# Fitting a minibinder to an AsnC/Lrp ligand-binding domain

How does a binder grip a surface that is partly greasy and partly polar? This site, on the ligand-binding domain of a Bacillales AsnC/Lrp transcription regulator, mixes hydrocarbon side chains with histidines, amides and positive charges. A binder must cover the nonpolar patches without stranding polar groups that would otherwise bond to water.

Target sequence: MHSFITIYTNSPHHQTFLAFVRTQENHVLNNYKISGDGCYILECRFQSNEHLDQFLLGLNEYANYKISIVLNKQMTVK

Starting binder, 71 residues: MSEILEAQVGDFKLVIEYTVAEVDGEEFYFIELEVYNLSTGSSSVEYFEFGSREEAEETLKRMRKIIEEFQ

Co-folded model of the target and the binder:
């Protein structure tokens, strides 16, 4: 399961969120700091809905979030 | 155990802090850099992660020297 999670931190200090992401390296492919809506976007891969649920329960301690599940990757034409 | 450095360079205020986060019994070492644009009132924050306390402290020493040269 491939997903992108938009992160909205609850604190002006982000280090505990960033540390949490480091503990979840087996699910987190990339962590992007962004401008505009949200603070970070996590690119993730989960083996099951159960793994996703466990990750989100842990994440909720450090941030609010919105999740988008990748349904299909659109091909970029060169 | 945080160390805070503050400086002003022109219209920008810099706040630099060494910090450690602990999650699940594992420690993570960061330097937080806040940049305030005093002319617009905007700000940003960046985090730099280090593999050890020693690496973070050495980087903080170099940042202190740079700040002192602008003072």
């Amino acid at each position: 399961m491939h997903s992108f999670i938009t992160i909205y931190t609850n604190s002006p200090h982000h280090q505990t969120f960033l540390a949490f992401v480091r503990t979840q390296e087996n699910h987190v492919l990339n962590n992007y700091k962004i401008s505009g809506d949200g603070c970070y976007i996590l690119e993730c891969r989960f083996q099951s809905n159960e793994h996703l649920d466990q990750f989100l329960l842990g994440l909720n301690e450090y941030a609010n979030y919105k999740i988008s599940i990748v349904l299909n990757k659109q091909m970029t034409v060169k | 155990m945080s160390e805070i450095l503050e400086a002003q360079v022109g219209d920008f205020k810099l706040v630099i802090e060494y910090t450690v986060a602990e999650v699940d019994g594992e420690e993570f070492y960061f330097i937080e850099l806040e940049v305030y644009n005093l002319s617009t009132g905007s700000s940003s924050v960046e985090y730099f992660e280090f593999g050890s306390r020693e690496e973070a402290e050495e980087t903080l020493k170099r940042m202190r020297k740079i700040i002192e040269e602008f003072q």

The binder lays its β-strands against the target helix running through Q15, A19 and T23. All structures and binding effects here come from evaluating computer models, with nothing measured. Each trial alters the running best, initially the starting binder.

## F28→H + E46→H + Y47→I

Binder F28 rests on target A19, R22 and T23, E46 on target K33, and Y47 on target H13, H14, Q15 and L18. What do two histidines and an isoleucine do here?

Predicted binding is far weaker, with no reliable pose. Isoleucine lacks tyrosine's reach and hydroxyl, though any of the swaps could contribute.

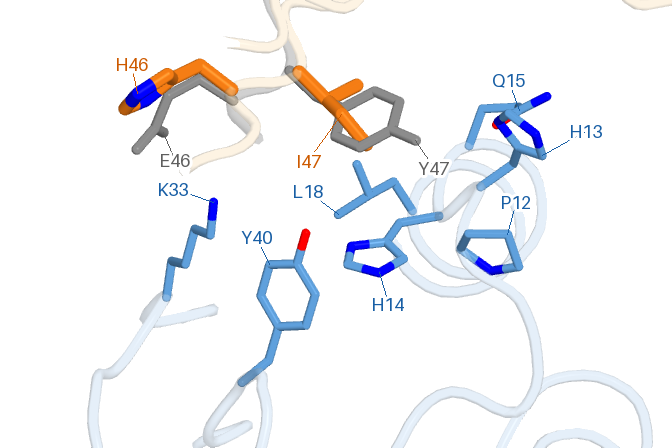
Y47→I + E46→H overlaid on the earlier pose near target H14, L18 and K33, with old side chains gray, new ones orange and target residues blue. Only one of the repeated predictions is pictured each time, with dashes for its possible hydrogen bonds; some don't hold up in repeat predictions, and the text doesn't count them.

## A21→P + E49→R

Binder A21 touches target Q15 and T16, while E49 forms a salt bridge with target R22. How do a proline and a reversed charge fare?

They are expected to hurt, and the binder's placement becomes uncertain. Proline may distort the strand, and arginine may repel target R22.

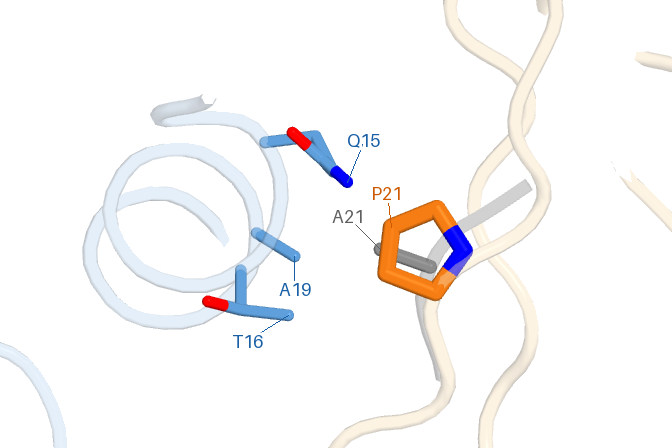
A21→P beside target Q15, T16 and A19.

## D24→R + F30→Y + E34→R

Binder D24, in a loop, grazes target T23. F30 covers target Q15, L18 and A19, and E34 has no lasting partner. What follows from two arginines and an added hydroxyl?

The variant is predicted to bind far more tightly and becomes the running best. R24 settles against target T23, while Y30 and R34 hydrogen-bond to the backbone of target A19 and P12, respectively. Binder Y47 loses touch with target H13. Longer reach and new hydrogen-bond donors probably help, but the credit is shared.

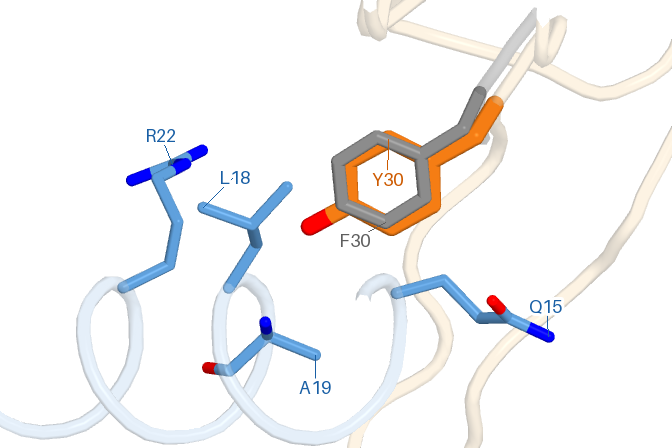
F30→Y with target Q15, L18, A19 and R22.

## R24→Q + R34→E

Binder R24 leans on target T23, and R34 bonds to the backbone of target P12. What if one turns neutral and the other acidic again?

This is predicted to diminish binding sharply, leaving no dependable pose. Glutamate cannot donate a hydrogen bond to a backbone carbonyl, and glutamine may cover less of the target.

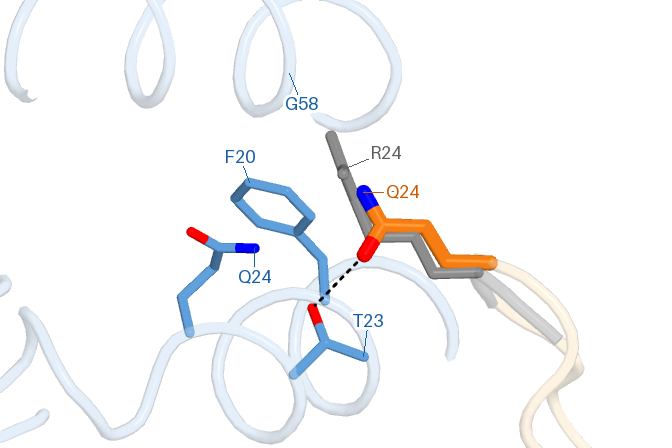
R24→Q near target F20, T23, Q24 and G58.

## T19→V + V23→F + F28→M

In the running best, binder T19 hydrogen-bonds to target Q15, V23 nestles among target T16, A19, F20 and Y62, and F28 lies on the helix. How does a different set of hydrophobic shapes fit?

Predicted binding is much weaker, and no clear arrangement emerges. Phenylalanine may crowd the space that valine filled, while methionine lacks F28's flat face.

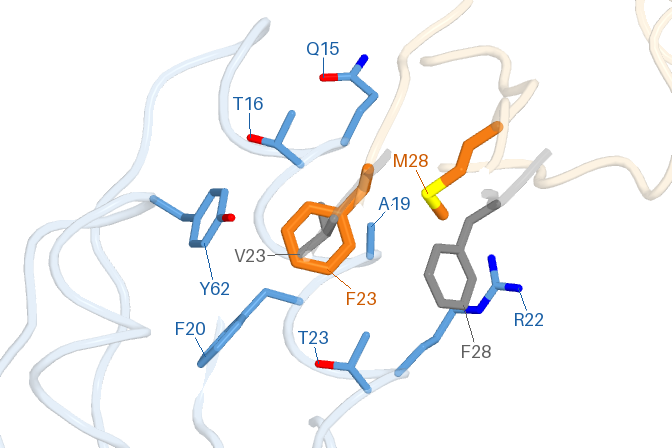
V23→F + F28→M near target A19, F20, R22, T23 and Y62.

## A21→F + E26→R

Binder A21 meets target Q15 and T16, and E26 only brushes target T23. What do a ring and a positive charge bring to these strands?

The pair is predicted to boost binding and joins the running best. F21 also reaches target A19, and binder Y47 gains a hydrogen bond to the backbone of target P12. Binder T19 loses its hold on target Q15, and Y30 its bond to target A19. The ring's wider coverage is a plausible cause. R26 sits near the like charge of target R22, so its contacts suggest no benefit.

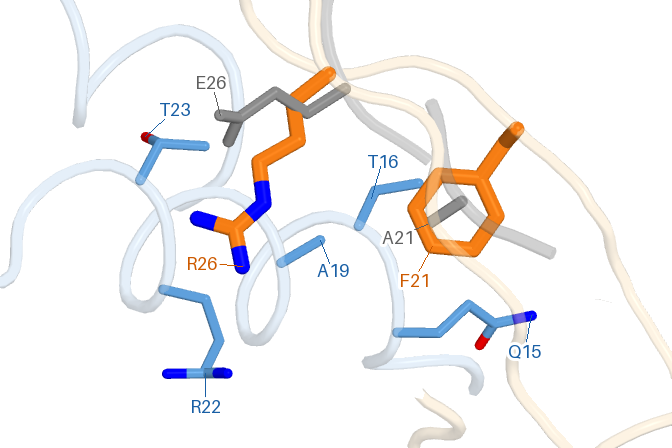
A21→F + E26→R with target Q15, T16, A19, R22 and T23.

## R26→E + Y47→V

Binder R26 neighbors target R22. Y47 bonds to the backbone of target P12 and H14 and lies against H14, Q15 and L18. What happens with an acid at 26 and a small branched residue at 47?

This is expected to hurt greatly, and the pose is unresolved. Removing a repulsion should be favorable, so suspicion falls on the lost tyrosine.

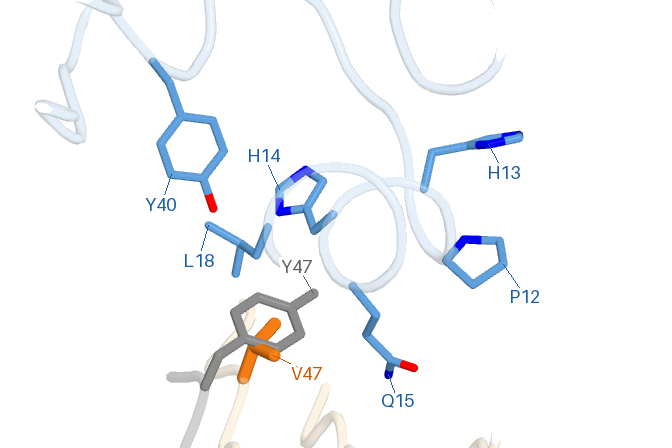
Y47→V near target P12, H14, Q15 and L18.

## F21→V + Y47→I + R62→K

Binder F21 spans target Q15, T16 and A19, Y47 sits at the helix's start, and R62 makes no steady contact. Can branched side chains stand in for the rings?

The variant is predicted to bind far more weakly. V21 keeps only target T16, I47 keeps only target L18, and K62 stays unengaged. New contacts from binder V23 and Y30 apparently cannot offset the lost surface and Y47's backbone bonds.

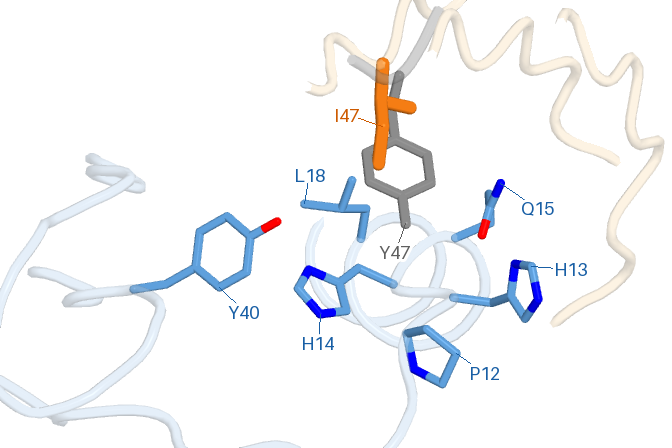
Y47→I with target P12, H14, Q15 and L18.

## I16→V + Y30→F + Y47→L

Binder I16 has no regular partner, Y30 covers target Q15 and L18, and Y47 bonds to target backbone. How does the binder behave without these hydroxyls?

Predicted binding is far weaker, with no settled placement. Leucine, like isoleucine and valine, cannot make Y47's hydrogen bonds, a likely common cause.

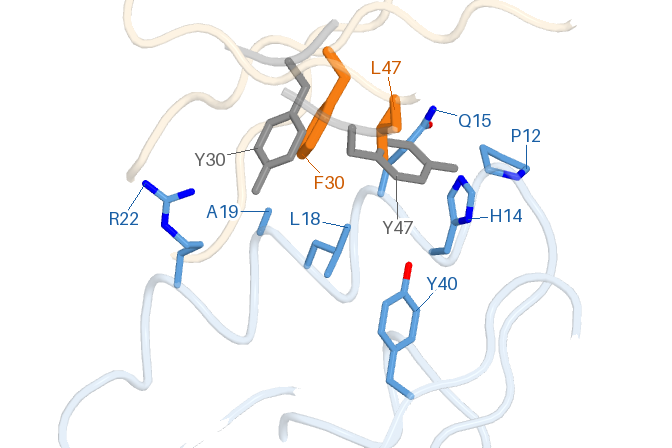
Y47→L + Y30→F near target P12, H14, Q15 and L18.

## E17→D + R34→M

Binder E17 skims target H13 and Q15, while R34 both touches target P12 and bonds to its backbone. What do a shorter acid and an uncharged chain offer?

They are predicted to diminish binding. D17 makes no steady contact, M34 rests on target H13 instead of P12, and binder V23 picks up target T16. The added packing probably does not repay the missing hydrogen bond.

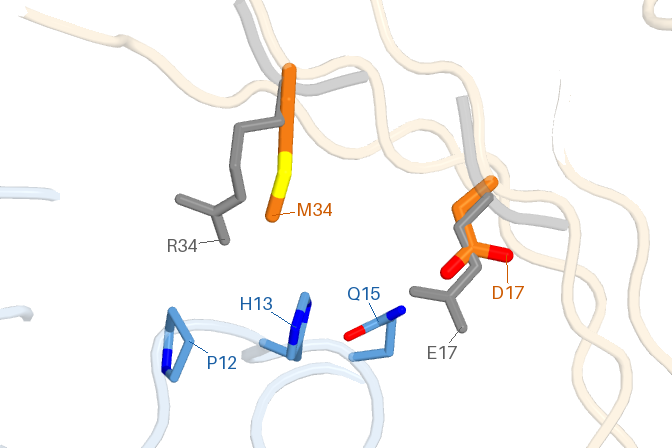
R34→M + E17→D beside target P12, H13 and Q15.

## V23→A + E49→F

Binder V23 contacts target A19, F20 and Y62, and E49 pairs with target R22. What comes of trimming one and making the other aromatic?

The variant is predicted to bind much more weakly, and its position is uncertain. Alanine may leave a gap, and although a ring can stack on arginine, it forms no salt bridge.

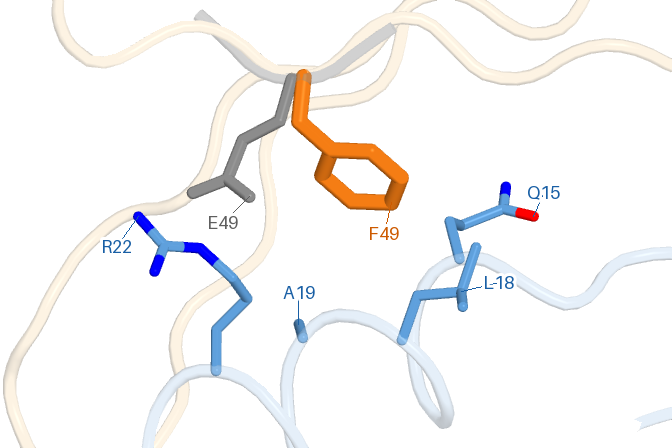
E49→F overlaid on the earlier pose near target L18 and R22.

## E17→Y + F28→L + E49→Q

Binder E17 is marginal near target H13, F28 covers target A19, R22 and T23, and E49 balances R22's charge. How do tyrosine, leucine and glutamine serve?

They are expected to hurt badly, with no trustworthy pose. Losing both a ring and a negative charge beside target R22 may be responsible.

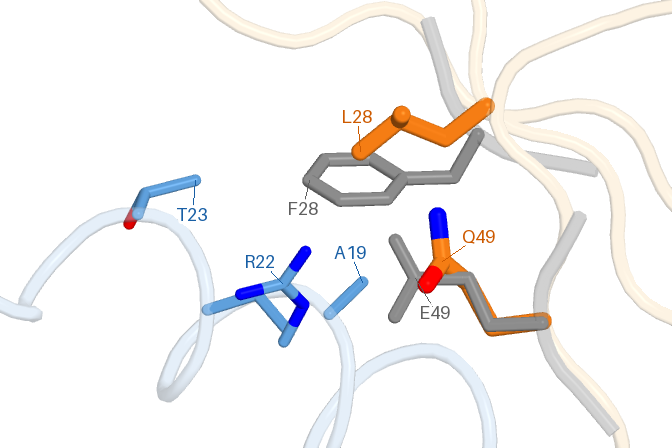
F28→L + E49→Q overlaid on the earlier pose near target A19, R22 and T23.

## R26→W + E32→K + R34→L

Binder R26 lies near target R22, E32 hydrogen-bonds to target H13, and R34 to target P12. What does rearranging the charges along this strand do?

Predicted binding is far weaker, and the complex is poorly defined. Lysine cannot accept a hydrogen bond and leucine cannot donate one, so both links to the target loop may be gone. Tryptophan's role is unknown.

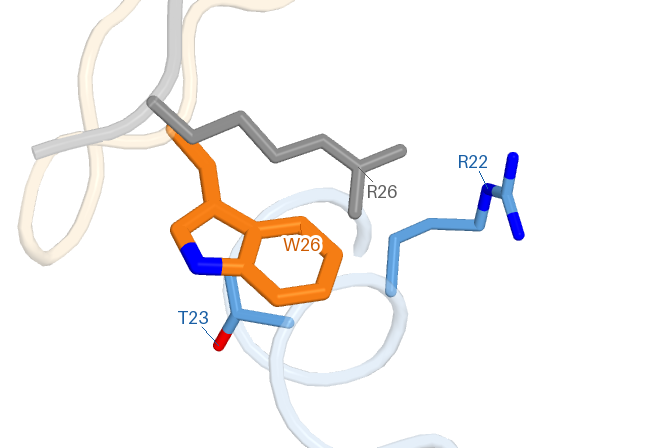
R26→W overlaid on the earlier pose beside target R22 and T23.

## Y30→R + E49→L

Binder Y30 lies over target Q15 and L18, and E49 against target R22. How do arginine and leucine suit these spots?

They are predicted to diminish binding greatly, and no convincing pose results. Adding positive charge while removing the acid probably makes target R22 an unwelcome neighbor.

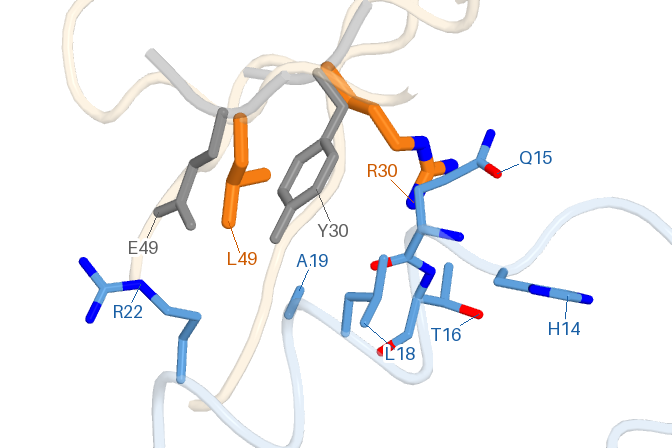
Y30→R + E49→L overlaid on the earlier pose near target Q15, L18 and R22.

## E32→Q + E49→D

Binder E32 bonds to target H13, and E49 both packs against target R22 and pairs with its charge. Are close chemical relatives interchangeable here?

Predicted binding is weaker. Q32 keeps the hydrogen bond, D49 keeps the salt bridge, and binder Y30 adds contact with target A19. However, D49 no longer packs against target R22, so length at 49 or charge at 32 may matter.

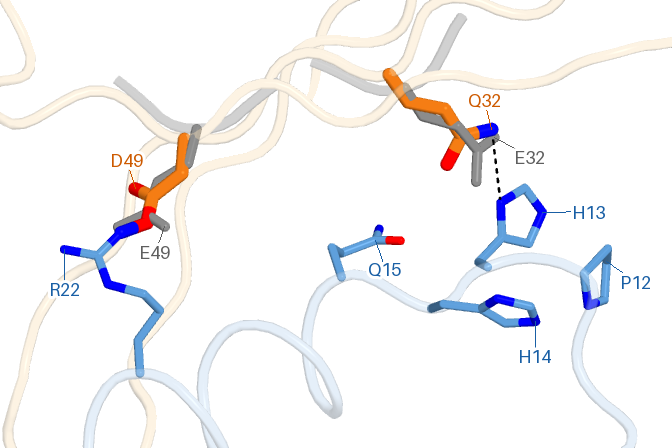
E32→Q + E49→D with target H13 and R22.

## Y30→E + E32→N + V45→T

Binder Y30 covers target Q15 and L18, E32 reaches target H13, and V45 makes a backbone hydrogen bond to target K33. What is the effect of these polar replacements?

The variant is predicted to bind far more weakly and lacks a clear pose. Glutamate is probably a poor cover for leucine, and asparagine may fall short of target H13.

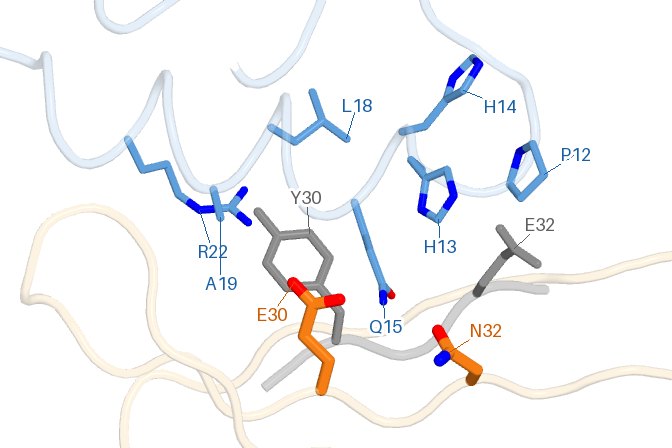
Y30→E + E32→N near target H13, Q15 and L18.

## V23→I + E32→Q + E49→Q

Binder V23 sits against target A19, F20 and Y62, while E32 and E49 engage target H13 and R22. What about one extra carbon and two amides?

They are expected to hurt severely, leaving the placement in doubt. Q32 has already kept its bond in another variant, which points tentatively to the lost salt bridge or crowding at binder position 23.

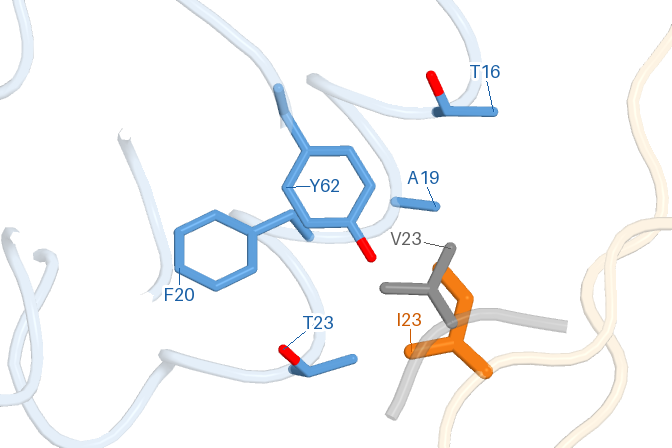
V23→I overlaid on the earlier pose near target A19, F20 and Y62.

## F21→A + Y30→F + Y47→V

Binder F21, Y30 and Y47 all touch target Q15, and Y47 also bonds to target backbone. How does a pared-down set perform?

Predicted binding is much weaker, without a credible pose. Removing two rings and both hydroxyls probably strips away too much packing and hydrogen bonding.

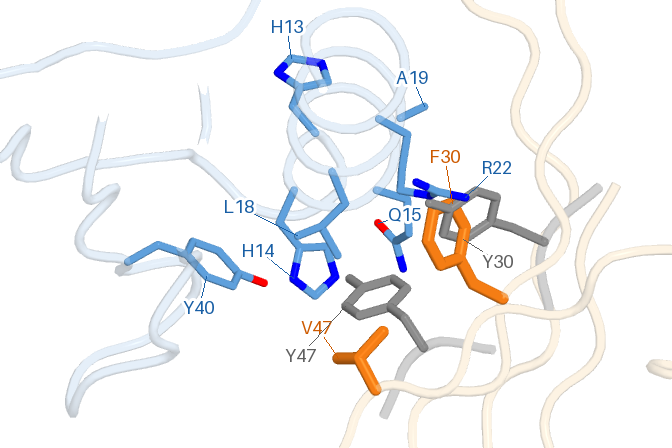
Y47→V + Y30→F near target H14, Q15, L18 and A19.

## T19→S + R24→K + E69→K

Binder T19 now only grazes target Q15, R24 lies on target F20 and T23, and E69 has no steady partner. What do serine and two lysines change?

Predicted binding is essentially unchanged, and the running best stays. S19 hydrogen-bonds to target Q15, K24 preserves arginine's contacts, and K69 remains unengaged. Either long, basic side chain seems to suit binder position 24.

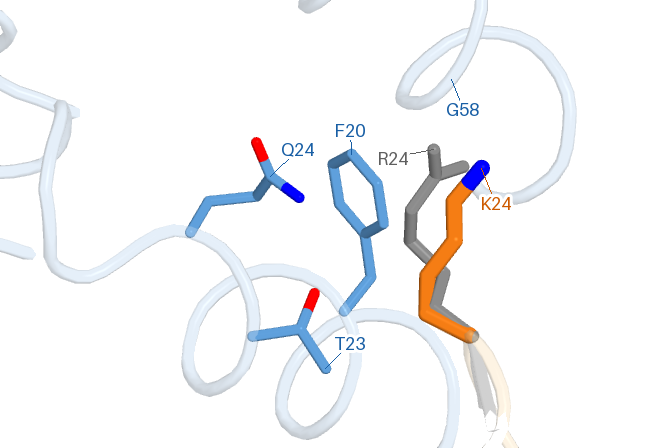
R24→K near target F20, T23, Q24 and G58.

## The resulting design

The best design carries A21→F + D24→R + E26→R + F30→Y + E34→R. It is predicted to bind far more tightly than the start, with a confidently modelled interface.

Final sequence: MSEILEAQVGDFKLVIEYTVFEVRGREFYYIELRVYNLSTGSSSVEYFEFGSREEAEETLKRMRKIIEEFQ

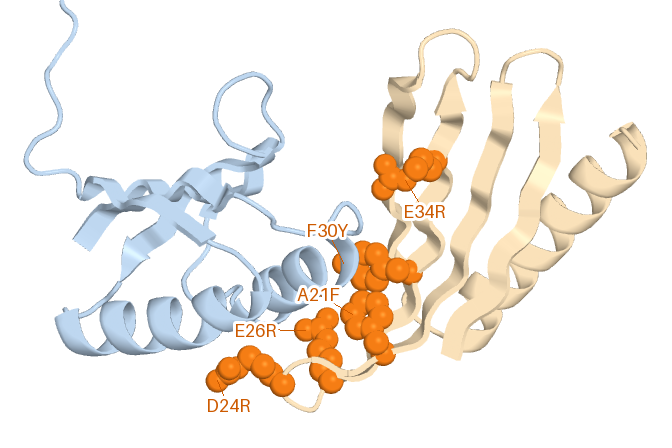
The whole final complex, with the target pale blue, the binder pale orange and side chains that differ from the start as orange spheres.

## What this target wants

Every trial combines swaps, so preferences at single positions are inferences. The predictions favor aromatic rings at binder positions 21, 28 and 30, covering the target helix from Q15 to T23, with a compact valine at 23 against target A19, F20 and Y62. They consistently favor tyrosine at 47, which combines packing with hydrogen bonds to the backbone of target P12 and H14.

Around that core, the models prefer binder glutamates at 32 for target H13 and at 49 for target R22, arginine at 34 for target P12, and arginine or lysine at 24. Binder V45 adds a backbone bond to target K33, while the value of R26 remains unclear.

The predictions argue against replacing the rings with aliphatic or charged residues, resizing binder V23, removing the hydrogen-bond donor at 34, and shortening, neutralizing or reversing the acid that faces target R22.